# Shaping a nanobody against a DUF370 protein

Our target is a bacterial DUF370 domain-containing protein, possibly a single domain of it. The site spans a helical surface, a neighboring loop and part of a strand.

Here is the target: MFIHIGDDHVIESEDVISIIDCELLSSSSIVEEMIFNQRKNQRVFETPDADAKAIVITKDYIYFSSLSVLTLKKRANMTSTLNKLEDFSEGTVE

And here is our starting nanobody: EVQLVESGGGLVQPGGSLTLSCAASGSTLSNYDVAWYRQAPGKKRELVAGITRSGNPLYADSVKGRFTISRDNAKNSVYLQMNSLRAEDTAVYYCAVHDPAFREVRHWGQGTLVTVSS

Predicted starting complex, target first:
């Protein structure tokens, strides 16, 4: 399943590891170091106007997004829920 | 408006040392993360070192052990001590101000040239 994360970026919902509010990023030294490491490896996608509200963390890249964390989580949860219902239905019907 | 002025670049022999400075005006650096980037001719600008607003230094693998980043909030400045310089360190070095956790860059400096040549 693909989700739109703003700025013409579309990612697979299964690749999403975490969605974090930009205002909360500096509260974790692990997150700070991860962002630094991704920047040094040129694996960061930024917003056109530097107006990000959220960061979307995937296995290989991080994406800044001007969409709210709530919006992004609803999109990711909606997709994840549908996938789980499909898997559960297959297992349960047995 | 924040302005960043780099200084300390120049010509140096391999194995030599330089100290780069980044002085800010128009705003205090104390609430920001600061990084040094470099761009060699024909190459993409690359991250070299960063220092968090709390003083935690981070380095690219290519400079770890040779470069030391530091900040002096009272002087509103950030420094890059470059030791054991190599030809591949030749580049224009840029100071950059990031929002905390190395979020998007707010401001770039104009750059200072470092040339490492025999």
């Amino acid at each position: 399943m693909f989700i739109h994360i703003g700025d013409d970026h579309v990612i697979e919902s299964e690749d999403v590891i975490s969605i974090i509010d930009c205002e909360l990023l500096s509260s974790s030294s692990i997150v700070e170091e991860m962002i630094f490491n991704q920047r040094k490896n040129q694996r960061v996608f930024e917003t056109p106007d530097a107006d990000a509200k959220a960061i979307v963390i995937t296995k290989d890249y991080i994406y800044f997004s001007s969409l709210s964390v709530l919006t992004l989580k609803k999109r990711a949860n909606m997709t994840s829920t549908l996938n789980k219902l499909e898997d559960f239905s297959e297992g349960t019907v047995e | 408006e924040v302005q960043l002025v780099e200084s300390g670049g120049g010509l140096v022999q391999p194995g030599g040392s330089l100290t780069l400075s980044c002085a800010a005006s128009g705003s205090t650096l104390s609430n920001y993360d600061v990084a040094w980037y470099r761009q060699a001719p024909g190459k993409k600008r690359e991250l070299v070192a960063g220092i968090t607003r709390s003083g935690n230094p981070l380095y690219a693998d290519s400079v770890k052990g040779r470069f030391t980043i530091s900040r002096d909030n009272a002087k509103n400045s950030v420094y890059l001590q470059m030791n054991s310089l190599r030809a591949e360190d030749t580049a224009v070095y840029y100071c950059a101000v990031h929002d905390p956790a190395f979020r998007e860059v707010r401001h770039w400096g104009q750059g200072t040239l470092v040339t490492v040549s025999s």

We number each chain sequentially, without an antibody numbering scheme. All structures and binding changes reflect a model's assessment of each variant's interface, so they are computed rather than measured.

Each trial mutates the nanobody and compares it with the running best, initially our starting design. Mutations carry forward only when the prediction improves.

## 1. Ala101→Thr/Arg103→Phe

We begin in CDR3, where Ala101 rests against target Leu25, Ser26 and Glu32. Binder Arg103 contacts target Cys22, Leu25 and Phe64, and its backbone hydrogen-bonds to Arg39.

If we introduce both mutations, what we see is much looser predicted binding. The model cannot place the nanobody reliably. Crowding at 101 or lost charge at 103 could be responsible.

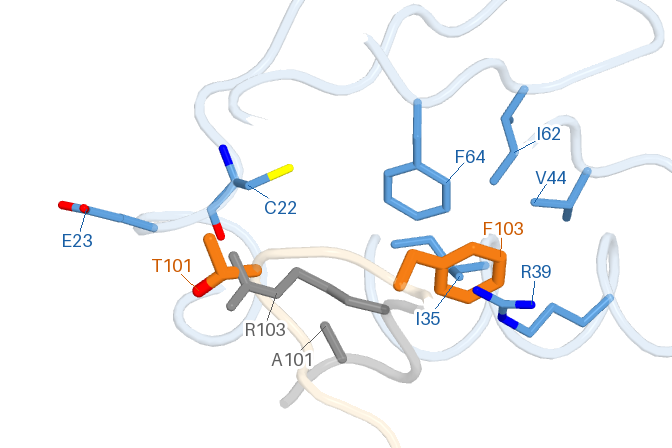
Ala101→Thr/Arg103→Phe is overlaid on the earlier pose, with old side chains gray, new ones orange, and target residues, including Cys22 and Phe64, blue. Dashes in these pictures mark polar contacts in a single prediction; the discussion ignores those that don't recur across predictions.

## 2. Thr52→Gln/His98→Phe

Thr52 in CDR2 grazes target Glu32, while His98 in CDR3 leans on target Arg39.

Once these mutations are introduced, the nanobody becomes a far weaker binder in the model. No dependable arrangement emerges. Perhaps Arg39 prefers histidine's polar ring, but we cannot separate the mutations.

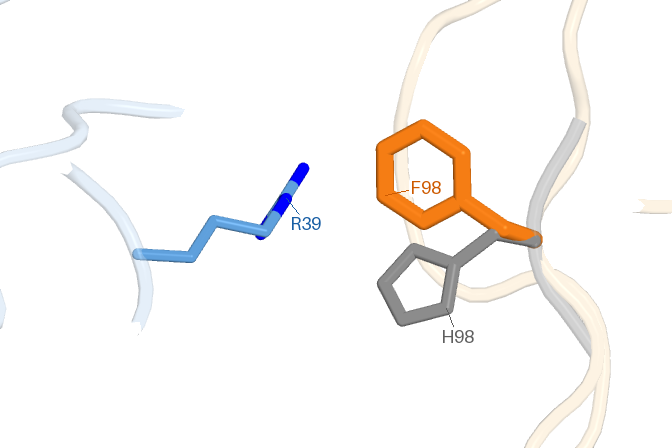
His98→Phe is overlaid on the earlier pose beside target Arg39.

## 3. Thr52→Asp/Arg53→Gln

In CDR2, Thr52 lightly touches target Glu32, and Arg53 hydrogen-bonds to target Ser26.

Introduce this pair and what you get is a steep decline in predicted binding. The placement becomes uncertain, possibly because a more negative loop repels Glu32.

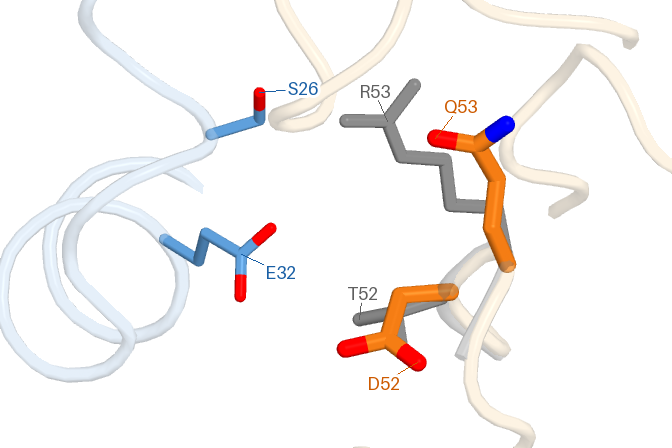
Thr52→Asp/Arg53→Gln is overlaid near target Ser26 and Glu32.

## 4. Gly50→Phe

Gly50 in CDR2 just brushes target Phe36.

If we put phenylalanine here, we see much looser modelled binding, with no reliable docking. Aromatic rings can stack, but there is probably no room for one here.

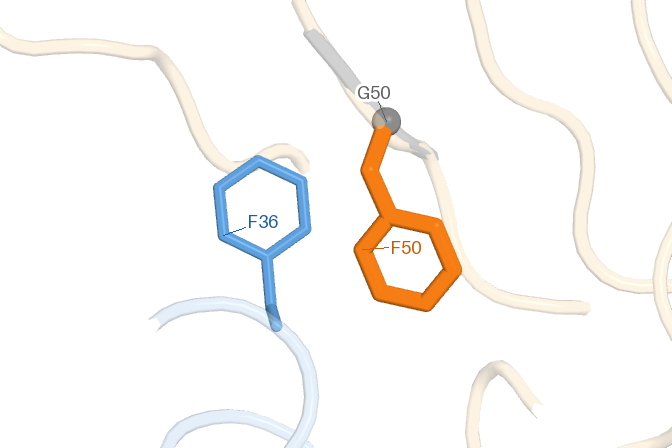
Gly50→Phe is overlaid beside target Phe36.

## 5. Phe102→Trp

Phe102 in CDR3 lies against target Phe36, its backbone hydrogen-bonding to Arg39.

Once tryptophan is introduced, the nanobody is predicted to become a weaker binder. Trp102 keeps those contacts and adds target Ile35, but the nanobody shifts. Binder Asp61 loses its salt bridge to target Lys40, and binder Arg103 leaves target Cys22. Binder Glu104 trades packing against target Ala50 for a backbone hydrogen bond to Glu46. Fitting the larger ring here seems to cost contacts elsewhere.

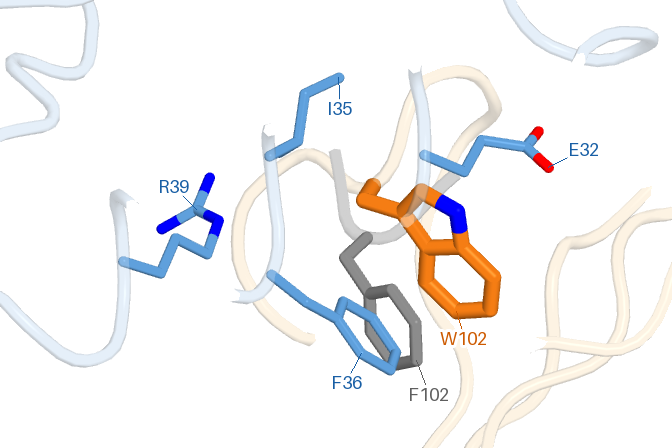
Phe102→Trp appears with target Ile35, Phe36 and Arg39.

## 6. Leu58→Tyr/Glu104→Tyr

Leu58 in CDR2 contacts target Glu33 and Phe36. Glu104 in CDR3 sits against target Ala50, Phe64 and the like-charged Glu46, hydrogen-bonding to Thr47 and Ala52.

Introduce both tyrosines and you get a sharp drop in computed binding. No trustworthy complex emerges, and either ring may be too bulky.

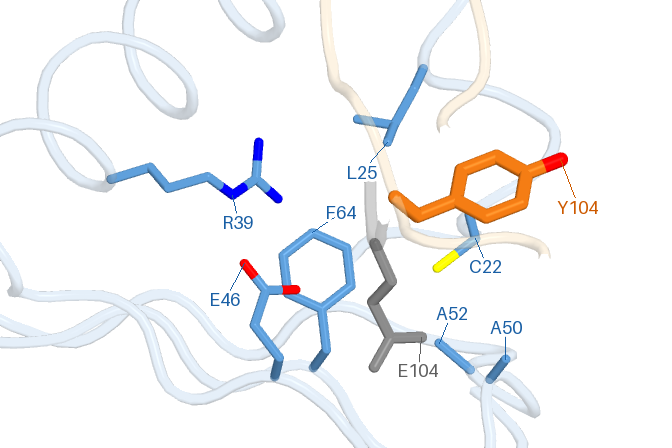
Glu104→Tyr appears with target Glu46, Ala50 and Phe64.

## 7. Phe102→Gly

This mutation removes the CDR3 ring that meets target Phe36.

If we introduce glycine, what we see is far looser predicted binding, without a settled placement. Lost hydrophobic packing and a floppier loop are both plausible causes.

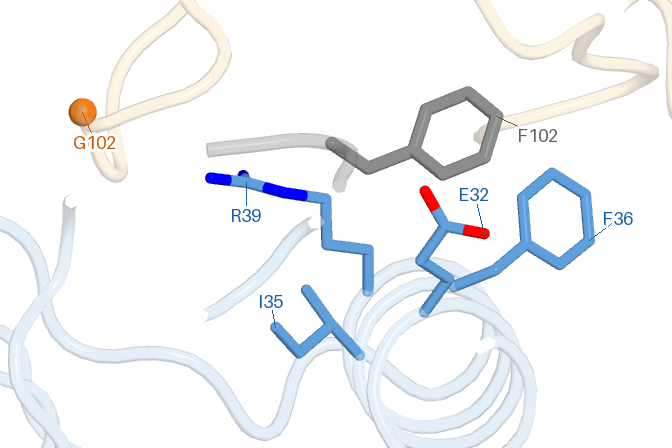
Phe102→Gly is overlaid near target Ile35 and Phe36.

## 8. Ala101→Tyr

The binder's small Ala101 nestles against target Leu25, Ser26 and Glu32.

Once tyrosine goes in, we have a much weaker predicted binder. Its contacts are uncertain, but this single mutation suggests that space at 101 is tight.

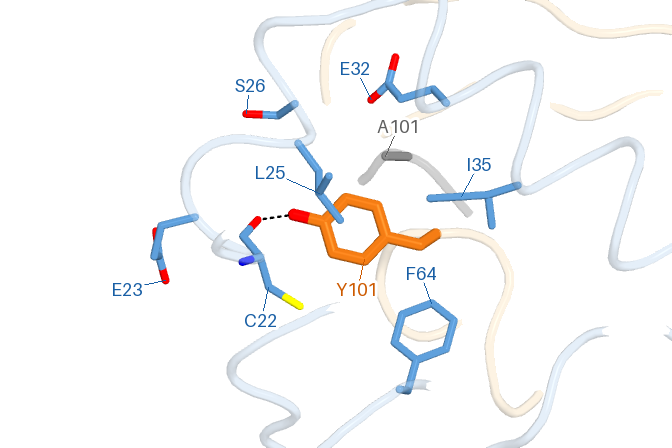
Ala101→Tyr appears with target Leu25, Ser26 and Glu32.

## 9. Thr52→His/Phe102→Leu

Binder Thr52 skims target Glu32, while binder Phe102 engages target Phe36 and Arg39.

Introduce these mutations and you get a large decline in modelled binding, with no convincing fit. Leucine may poorly replace a flat ring, or histidine may crowd CDR2.

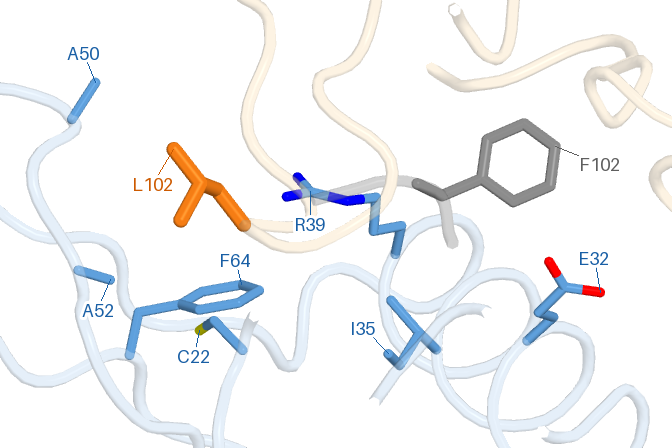
Phe102→Leu is overlaid near target Ile35 and Arg39.

## 10. Tyr59→Glu/Phe102→Tyr

Tyr59 in CDR2 makes glancing contact with target Phe36 and Lys40. Binder Phe102 presses against that same Phe36.

If we change both, we see much looser computed binding. The model finds no clear orientation. Added polarity around the hydrophobic Phe36 might be costly, from either mutation.

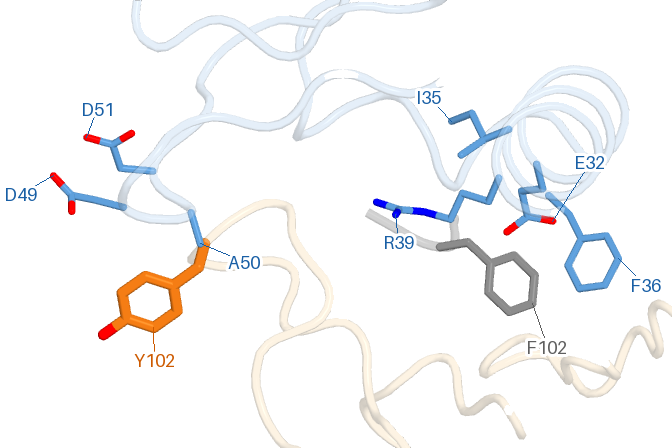
Phe102→Tyr is overlaid near target Phe36 and Arg39.

## 11. Ala101→Val/Phe102→Met

Between them, these CDR3 neighbors cover target Leu25, Ser26, Glu32 and Phe36.

Once both are replaced, the nanobody is expected to bind far more weakly. Its position is unresolved. Branched valine may crowd the site, and flexible methionine may pack less well than a ring.

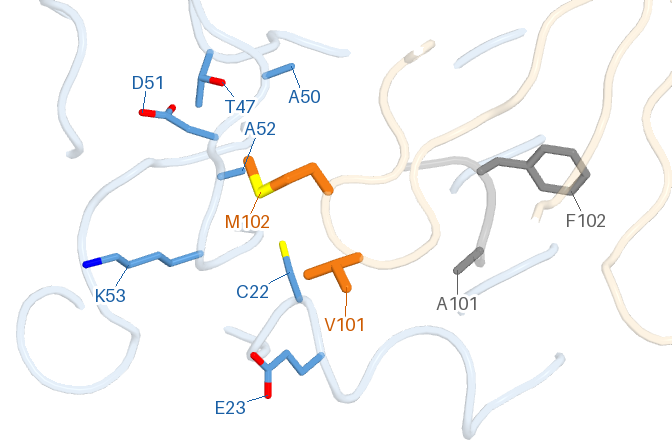
Ala101→Val/Phe102→Met is overlaid with target Cys22, Glu23 and Ala50.

## 12. Ala101→Gly/Phe102→Trp

Again, binder Ala101 meets target Leu25, Ser26 and Glu32, and binder Phe102 meets target Phe36 and Arg39.

Introduce this pair and what you get is a large improvement in predicted binding. This becomes the running best.

Gly101 only brushes the target. Trp102 spreads across target Glu32, Ile35 and Phe36, keeping the backbone hydrogen bond to Arg39. Remember that tryptophan alone was a setback, so glycine makes the difference in its company. Removing a methyl group probably provides the room or backbone freedom to seat the larger ring. We have not seen glycine alone.

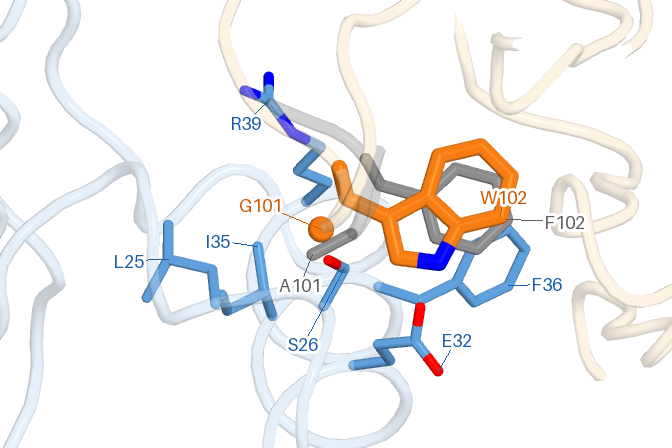
Ala101→Gly/Phe102→Trp appears with target Glu32, Ile35, Phe36 and Arg39.

## 13. Arg103→Glu/Arg106→Phe

In the running best, Arg103 touches target Cys22 and hydrogen-bonds through its backbone to Arg39. Arg106, also in CDR3, hydrogen-bonds to the backbone of target Ala50.

If we replace both arginines, we see far looser predicted binding, with no dependable placement. Making CDR3 more negative probably suits this acid-rich site poorly.

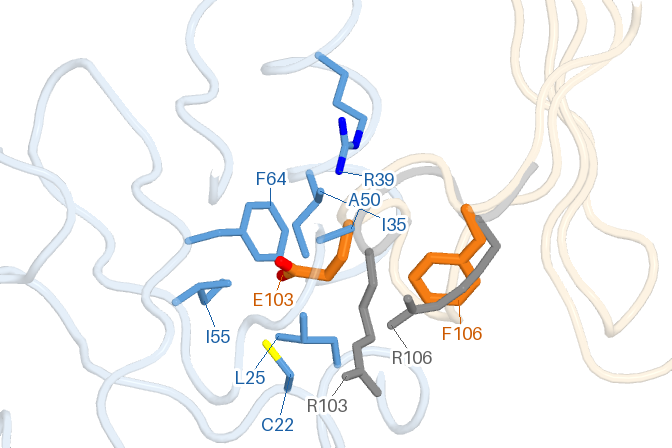
Arg103→Glu/Arg106→Phe is overlaid near target Cys22, Arg39 and Ala50.

## 14. Trp102→His

Binder Trp102 covers target Glu32, Ile35 and Phe36.

Once histidine is introduced, the nanobody becomes a much weaker modelled binder. We get no reliable contacts, but a smaller, more polar ring likely covers this patch poorly.

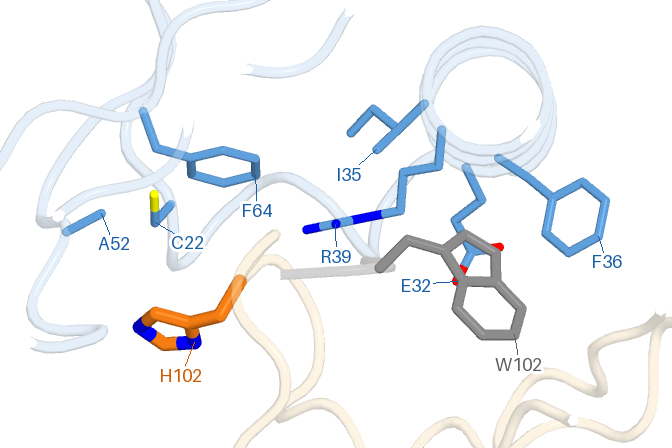
Trp102→His is overlaid near target Glu32, Ile35 and Phe36.

## 15. Glu104→Leu/Arg106→Met

Binder Glu104 contacts target Glu46, Ala50 and Phe64, and hydrogen-bonds to Thr47, Asp51 and Ala52. Binder Arg106 bonds to target Ala50's backbone.

Introduce these hydrophobic residues and you get a decline in predicted binding. Leu104 retains only the Glu46 and Ala50 packing, and Met106 makes no lasting contact. The lost interactions apparently outweigh any relief of repulsion with Glu46.

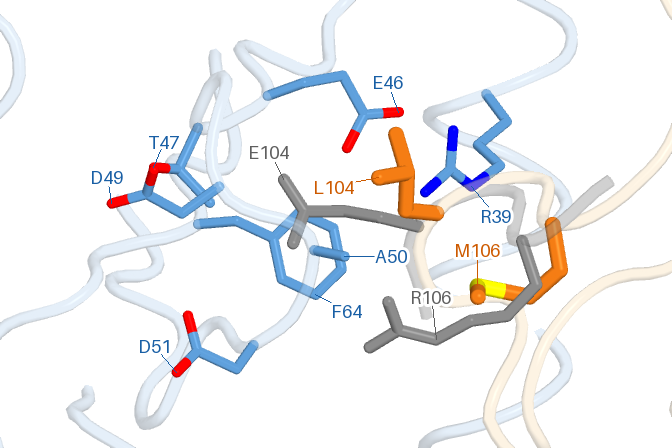
Glu104→Leu/Arg106→Met appears with target Glu46, Thr47 and Ala50.

## 16. Glu104→Pro

Binder Glu104 hydrogen-bonds to the target loop while holding a negative charge beside target Glu46.

If we introduce proline, what we see is tighter predicted binding, and this becomes the running best.

Pro104 sits against target Glu46, Ala52 and Phe64. The glutamate's hydrogen bonds disappear, as does binder Arg103's backbone bond to target Arg39. Charge relief may help, but leucine offered that too. Proline may additionally stiffen CDR3 favorably, and this variant retains both binder Arg106 and the Phe64 contact.

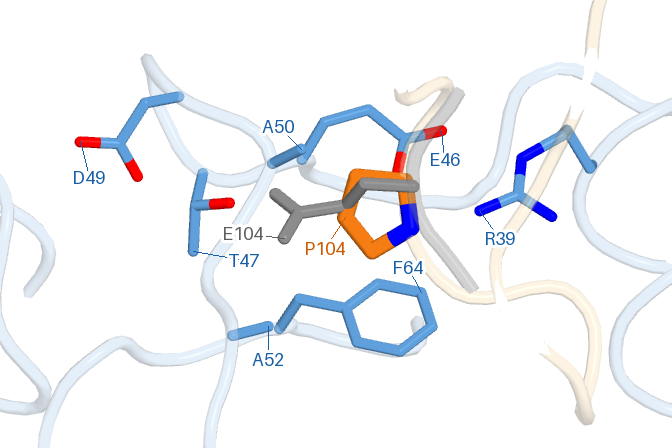
Glu104→Pro appears with target Glu46, Ala52 and Phe64.

## 17. Trp102→Asn

Binder Trp102 lies across target Glu32, Ile35 and Phe36, with its backbone bonded to Arg39.

Once asparagine is introduced, we have a far weaker predicted binder. Asn102 loses Glu32, keeps the other contacts and adds a hydrogen bond to Arg39. Binder Lys64 also approaches the like-charged target Lys40. The extra bond seemingly cannot replace tryptophan's broad surface.

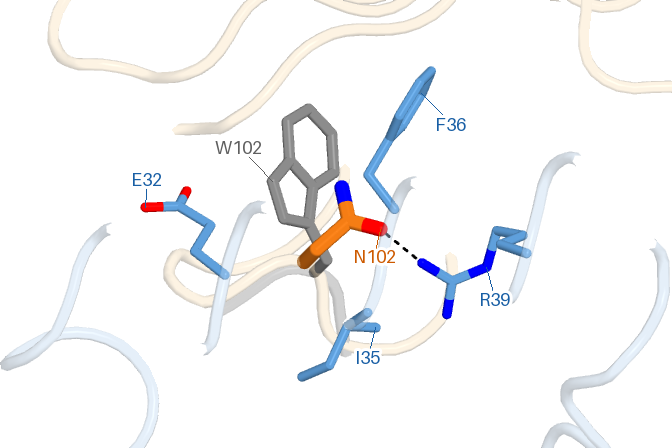
Trp102→Asn appears with target Ile35, Phe36 and Arg39.

## What this target wants

Our best design carries Ala101→Gly/Phe102→Trp/Glu104→Pro. It has a confidently modelled interface and much better predicted binding than the start.

Here is its sequence: EVQLVESGGGLVQPGGSLTLSCAASGSTLSNYDVAWYRQAPGKKRELVAGITRSGNPLYADSVKGRFTISRDNAKNSVYLQMNSLRAEDTAVYYCAVHDPGWRPVRHWGQGTLVTVSS

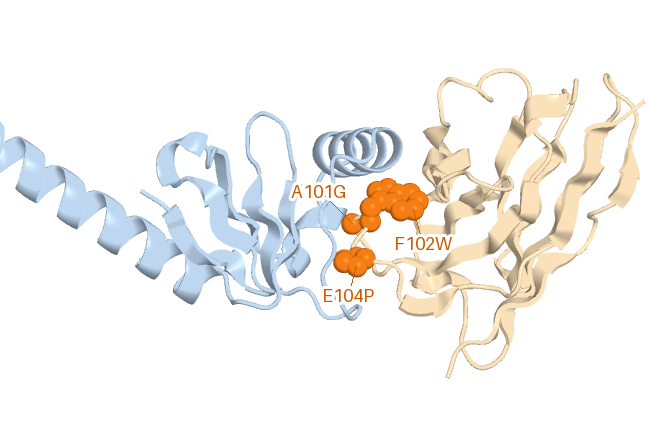
The whole final complex shows the target in pale blue and the binder in pale orange, with mutated side chains as orange spheres.

The predictions favor a broad aromatic side chain at binder position 102, covering target Glu32, Ile35 and Phe36, specifically tryptophan with glycine beside it at 101. At 104 they favor compact, uncharged proline against target Glu46, Ala52 and Phe64.

Around that core, the binder's hydrophobic Leu47 and Leu58 meet target Phe36, His98 meets target Arg39, and Arg106 meets target Ala50. Binder Asp61 and Arg103 form salt bridges with target Lys40 and Glu23, respectively. None of these was mutated alone, so their individual importance is uncertain.

The predictions argue against bulk at binder positions 50 and 101, and against small or polar replacements at 102. More tentatively, since those mutations came in pairs, they disfavor making CDR2 or CDR3 more negative. They also favor judging neighbors together, because the same tryptophan that hurts beside alanine belongs to our best design beside glycine.